# Substitutions in a nanobody designed against CopZ

The target was the bacterial copper chaperone CopZ: MAITEETLKVRGMSCNHCKMAVEKALKNLPGVSGAEVDLAAATVKVTYDPGSTDREKITGAIDRAGYAVVE

The starting nanobody, numbered sequentially along its chain, was: EVQLLESGGGLVQPGGSLRLSCAASGRTDSIVPMGWFRQAPGKGREFVATISYLGYNIYYGDSVKGRFTISRDNSKNTAYLQMNSLRAEDTAVYYCAAAHRLSDYPYDESEYNYWGQGTQVTVSS

Predicted structure:
Amino acid sequence: MAITEETLKVRGMSCNHCKMAVEKALKNLPGVSGAEVDLAAATVKVTYDPGSTDREKITGAIDRAGYAVVE
Amino acid sequence: EVQLLESGGGLVQPGGSLRLSCAASGRTDSIVPMGWFRQAPGKGREFVATISYLGYNIYYGDSVKGRFTISRDNSKNTAYLQMNSLRAEDTAVYYCAAAHRLSDYPYDESEYNYWGQGTQVTVSS
């Protein structure tokens, strides 16, 4: 089992409420074990099992929460 | 600063189709949702449609569901509104809108940060 860590650039996060919403949305996604938003950098660091989820599903969860992954 | 420029409006017969485009320019890296509102003469602005950045969330006003389709091409910073089965009631100025985040109230015009100048759509025999 290989655990993957990626840092994603995310538009639209401006406050702690946004940070909490993104982290909660990602932690509710099957296969995600960690999600840490850095508001100053406009990033989220996601730790996940690539056998259970992938970048496309992670990106979709962020989009559904009202934000945008952009690289 | 973000500029939105609508195009594709015009005159069409009832039952016809039009496709509107909205090209965003300037600081487009601040845009998340893009959408459309319309305003008929003597009426307030009505929500038409909104689409999230990747299209996982798409919302339509009740009067256009099943007839209009919103899409976007992020490589061109452009949103589209395909309008089918047009009716006289669809006659309006159509405004493109964009925001920094998709809110829980996409039908509320106060949730949008940027607006275009509008394009006229006229449905008439």

Every structure and every verdict on binding here came from computation, not measurement.

## Step 1: S52->N + Y56->T

S52->N + Y56->T, when placed in the starting design, our first reference, shifted predicted binding unfavorably. In the nanobody's CDR2 loop, S52 had hydrogen-bonded to the target's D63, while Y56 had rested against target G60 and D63 and bonded to D63 through its backbone. The variant could not be placed reliably, and neither substitution could be blamed alone. Both were dropped.

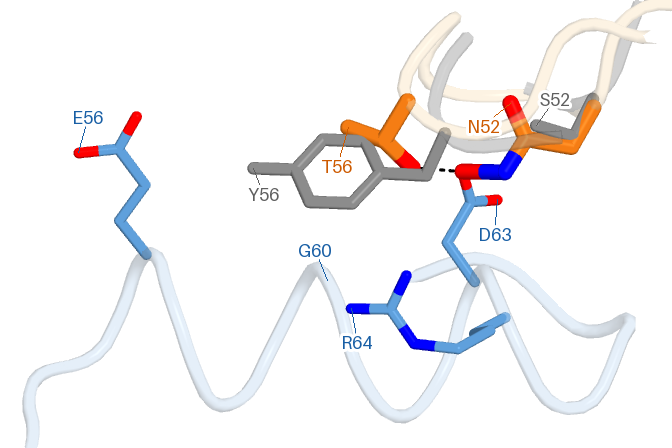
Y56->T and S52->N are shown with target E56, G60, D63 and R64, with old side chains gray, new ones orange and target residues blue. In every panel, a dashed line is a polar contact in that particular model; the text goes by what most predictions agree on, which may be fewer bonds.

## Step 2: G55->Y + H100->Y

In the G55->Y + H100->Y variant, the modelled interaction was weakened. G55 in CDR2 had only grazed target D63, as H100 in CDR3 had grazed target G12. Replacing a flexible glycine with a ring may have strained the loop, but without a dependable pose that remained a guess. The reference stood.

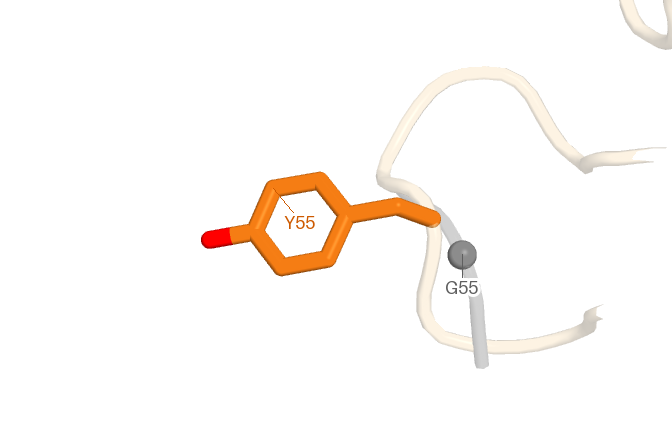
G55->Y is shown, with no target residue near enough to be drawn.

## Step 3: L54->Q

When L54->Q was applied, predicted binding went up. In CDR2, leucine had leaned on target D63 and bonded to it through its own backbone. Glutamine kept both interactions, reached target T59 and added a hydrogen bond to the backbone of target V69. Its longer, polar side chain probably suited this edge of the site. This variant became the reference.

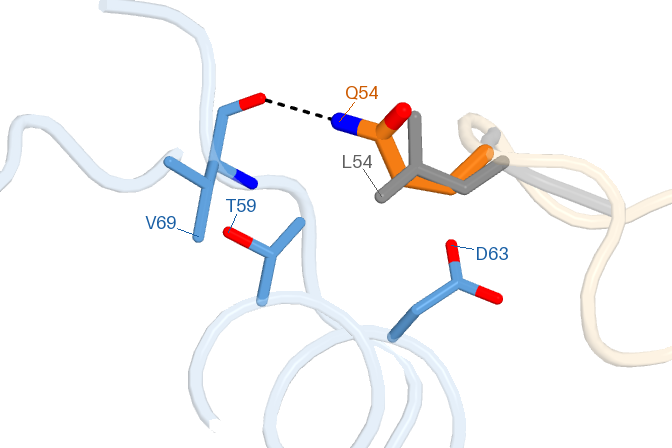
L54->Q is shown with target T59, D63 and V69.

## Step 4: I31->D + V32->F

As far as predicted binding went, I31->D + V32->F was strongly detrimental. In CDR1, the backbone of I31 had bonded to target R11, and V32 had nestled among target R11, Y67 and A68. No trustworthy pose emerged. Phenylalanine may have been too bulky for that niche, or the new charge may have disturbed the loop. Neither was kept.

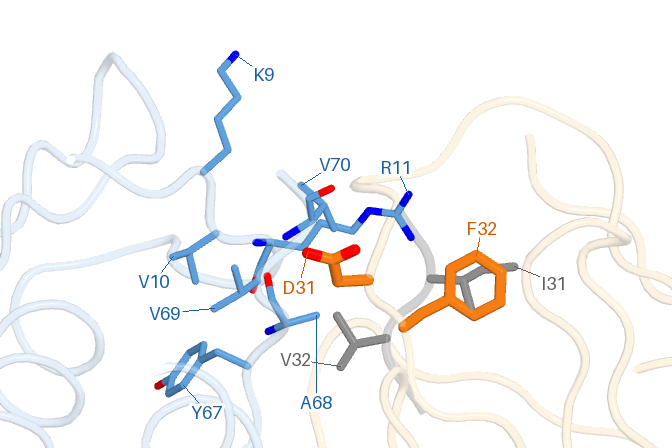
V32->F and I31->D are laid onto the earlier pose, near target residues including R11, Y67 and A68.

## Step 5: Y53->M

For Y53->M, the computed verdict was an impaired binder. This CDR2 tyrosine had lain against target R11, A68 and V70, and with methionine the pose became uncertain. A flat ring plausibly covered the arginine and its nonpolar neighbors better than a flexible chain could. Y53 stayed.

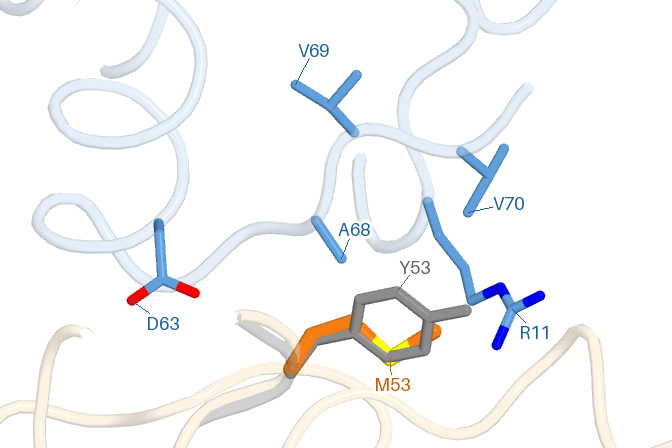
Y53->M is shown with target R11, D63, A68, V69 and V70.

## Step 6: Y56->N + L102->Y

Placed in the reference, Y56->N + L102->Y shifted predicted binding sharply for the worse. Y56 had covered target G60 and D63, while L102 in CDR3 had sat against target G66, their backbones hydrogen-bonded. The variant gave no reliable arrangement to show which site had suffered, and it was discarded.

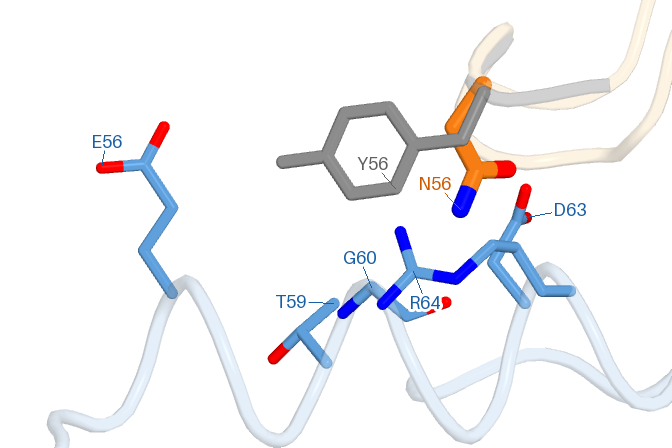
Y56->N is laid onto the earlier pose beside target E56, T59, G60, D63 and R64.

## Step 7: L102->I

In the L102->I variant, the computed interaction was weakened. Isoleucine kept the packing and the backbone bond with target G66, but over in CDR2, N57 lost its hydrogen bond to the backbone of target R64. Branching closer to the main chain may have nudged how the nanobody sat. Leucine was retained.

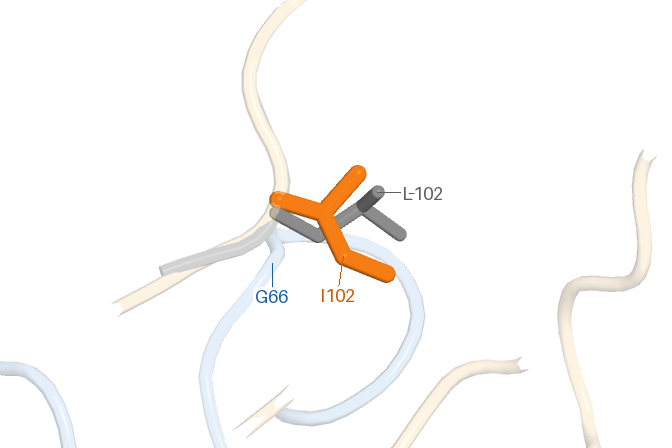
L102->I is shown with target G66.

## Step 8: T28->W

With T28->W applied, expected binding went down. In the reference, the backbone of this CDR1 threonine had bonded to target R11, whereas the variant had no well-defined pose. A large ring may have altered the loop shape that presented that backbone. The reference was unchanged.

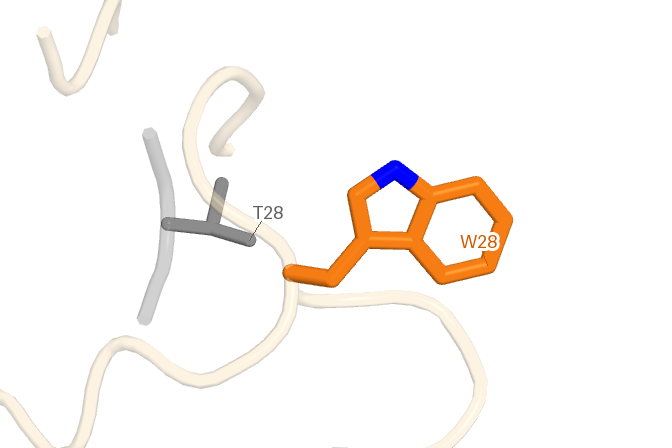
T28->W is laid onto the earlier pose, with no target residue close enough to be drawn.

## Step 9: S52->G + Y56->H

For modelled binding, S52->G + Y56->H was severely detrimental. Glycine removed the hydroxyl with which S52 had bonded to target D63, and histidine offered a smaller, more polar ring where Y56 had met target G60 and D63. Either could have mattered, and the complex was too uncertain to tell. Both were rejected.

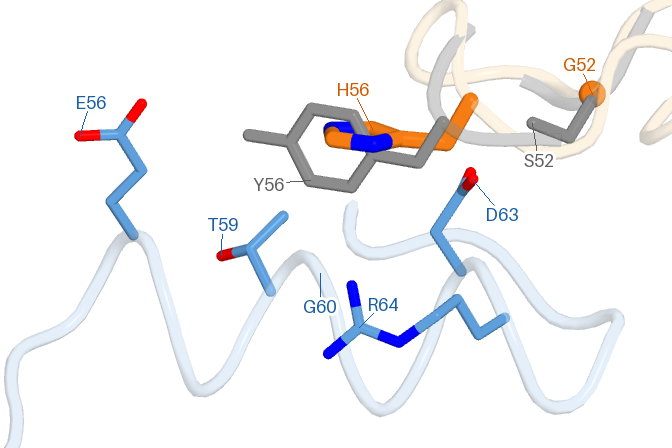
Y56->H and S52->G are laid onto the earlier pose, near target residues including G60, D63 and R64.

## Step 10: D29->V + S52->T

The predicted verdict on D29->V + S52->T was a greatly impaired binder. D29 in CDR1 had bonded through its backbone to target R11, and S52 had bonded to target D63. No convincing pose remained. Valine removed a negative charge near the arginine, and threonine's extra methyl may have crowded the serine's site, but the effects could not be separated. The reference held.

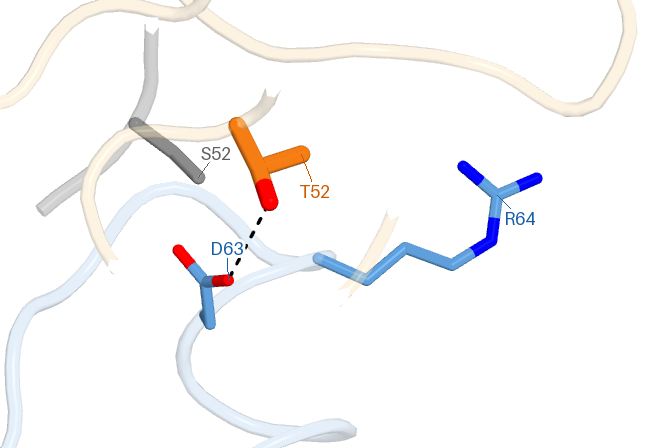
S52->T is shown with target D63 and R64.

## Step 11: Y56->W

Y56->W, when placed in the reference, left predicted binding about where it was. Tryptophan stayed against target G60 and reached the target's E56, but gave up tyrosine's contacts with D63. Meanwhile, the nanobody's N57 gained a hydrogen bond to target D63 and lost its bond to the backbone of R64. Gains and losses apparently balanced, and tyrosine stayed.

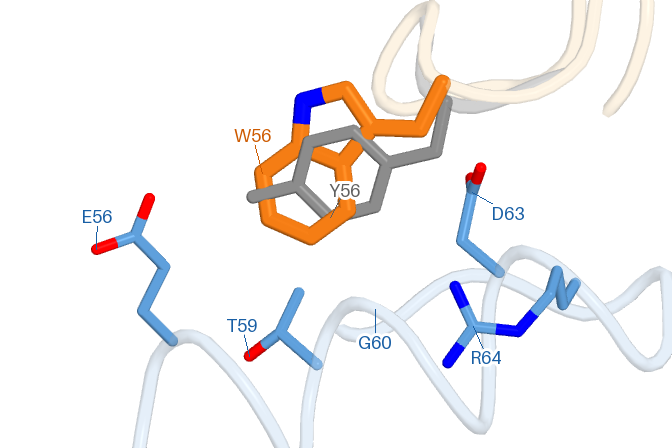
Y56->W is shown with target E56, T59, G60, D63 and R64.

## Step 12: S52->K

In the S52->K variant, the predicted interaction was greatly weakened. Lysine might have seemed a natural partner for the target's acidic D63, to which serine had bonded, yet no credible pose was found. The likeliest reading was that the site had room only for a short side chain. S52 was kept.

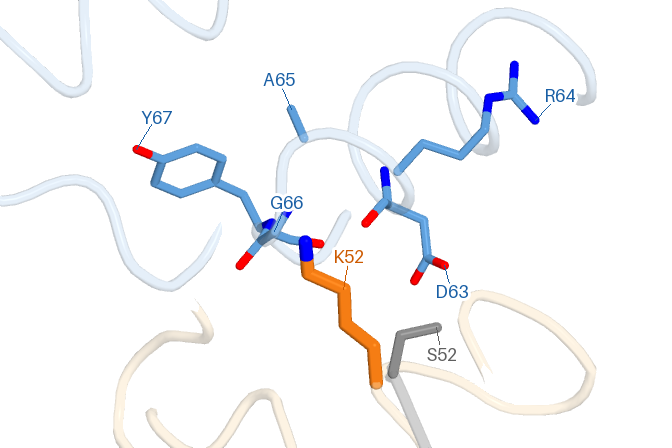
S52->K is laid onto the earlier pose beside target D63, R64, A65, G66 and Y67.

## Step 13: Y56->F + R101->Y

When Y56->F + R101->Y was applied, computed binding fell. Phenylalanine reproduced tyrosine's contacts with target G60 and D63, and Y101 in CDR3 lay against target Y67 as arginine had. The contacts therefore did not explain the decline, and neither substitution went forward.

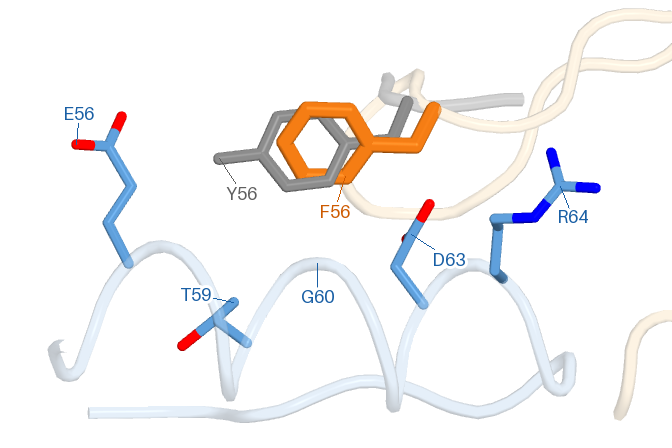
Y56->F is shown with target E56, T59, G60, D63 and R64.

## Step 14: N57->S

As far as predicted binding went, N57->S was beneficial. This CDR2 asparagine had bonded to the backbone of target D63 and R64 and pressed against R64, whereas serine hardly reached either. Lost contacts could not account for a gain, though a smaller residue may have let its neighbors settle more comfortably. S57 joined Q54 in the new reference.

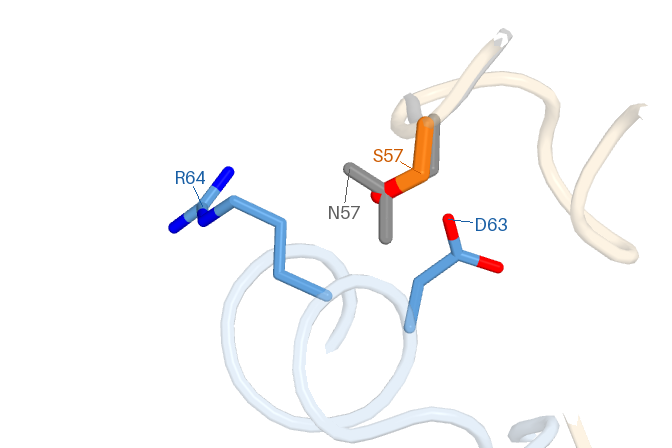
N57->S is shown with target D63 and R64.

## Step 15: L102->S

For L102->S, the modelled verdict was a much poorer binder. Serine still touched target G66 and kept the bond between their backbones, so the contacts gave no explanation. Perhaps leucine's particular nonpolar shape sheltered that bond or supported CDR3. Leucine again stayed.

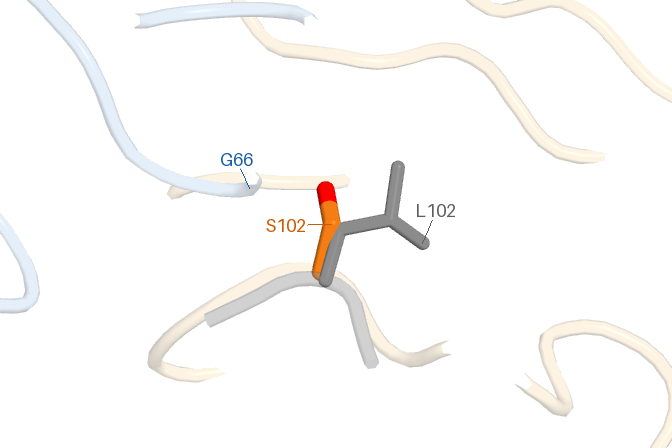
L102->S is shown with target G66.

## Step 16: S57->D

Introduced into the reference, S57->D shifted expected binding unfavorably. Serine had only skimmed target D63 and R64, while aspartate rested against R64. Despite that positive neighbor, bringing a carboxylate near the target's D63 may have cost more than the contact returned. S57 remained.

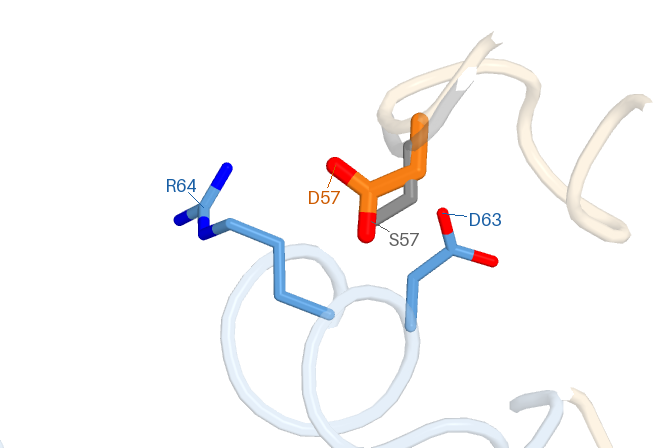
S57->D is shown with target D63 and R64.

## Step 17: S30->R + Q54->Y

In the S30->R + Q54->Y variant, the predicted interaction was strengthened. In CDR1, S30 had made no lasting contact, and arginine only brushed target R11. Y54 preserved glutamine's contacts with target T59, D63 and the backbone of V69, and also packed against V69. That pointed toward the ring, though neither substitution was tested alone. Both were carried forward.

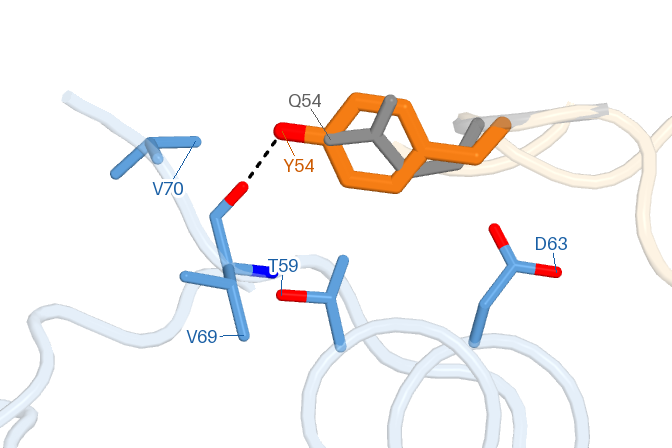
Q54->Y is shown with target T59, D63, V69 and V70.

## The final design: S30->R + L54->Y + N57->S

The best design overall had a confidently modelled interface and was predicted to bind far better than the start.

Its sequence was: EVQLLESGGGLVQPGGSLRLSCAASGRTDRIVPMGWFRQAPGKGREFVATISYYGYSIYYGDSVKGRFTISRDNSKNTAYLQMNSLRAEDTAVYYCAAAHRLSDYPYDESEYNYWGQGTQVTVSS

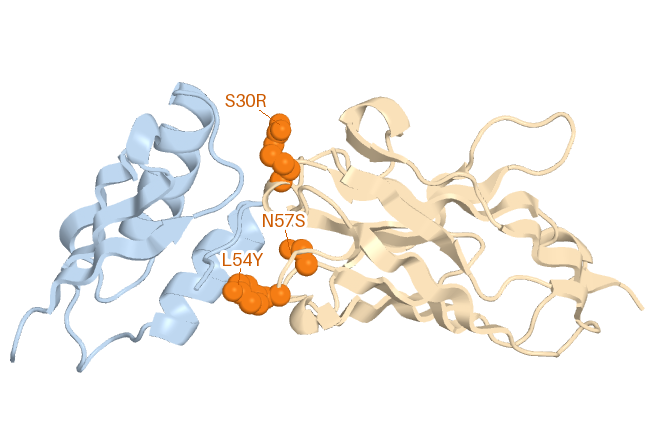
The whole final complex is shown with CopZ pale blue, the nanobody pale orange and the side chains that differ from the start as orange spheres.

## What CopZ wanted from a binder

The predictions favored a CDR2 gathered around target D63, with a small hydrogen-bonding serine at 52 and backbone bonds from Y53, Y54 and Y56. They preferred tyrosine to methionine at 53, over target R11, A68 and V70. At 54 they favored a side chain able to reach target T59 and bond to the backbone of V69, as glutamine and tyrosine did. Position 56 accepted tyrosine or tryptophan, and 57 did best with small, neutral serine.

On either side, the favored design relied heavily on its backbone. In CDR1, T28, D29 and I31 bonded to target R11, with compact V32 tucked against R11, Y67 and A68. In CDR3, R101 lay against target Y67, and L102 paired with target G66.

The predictions argued against lysine at 52, tryptophan at 28, aspartate at 57, and isoleucine or serine at 102. Other losses came from paired substitutions and counted only against those pairs. Even where the hydrogen bond came from the backbone, as at 28 and 102, the choice of side chain still mattered to predicted binding.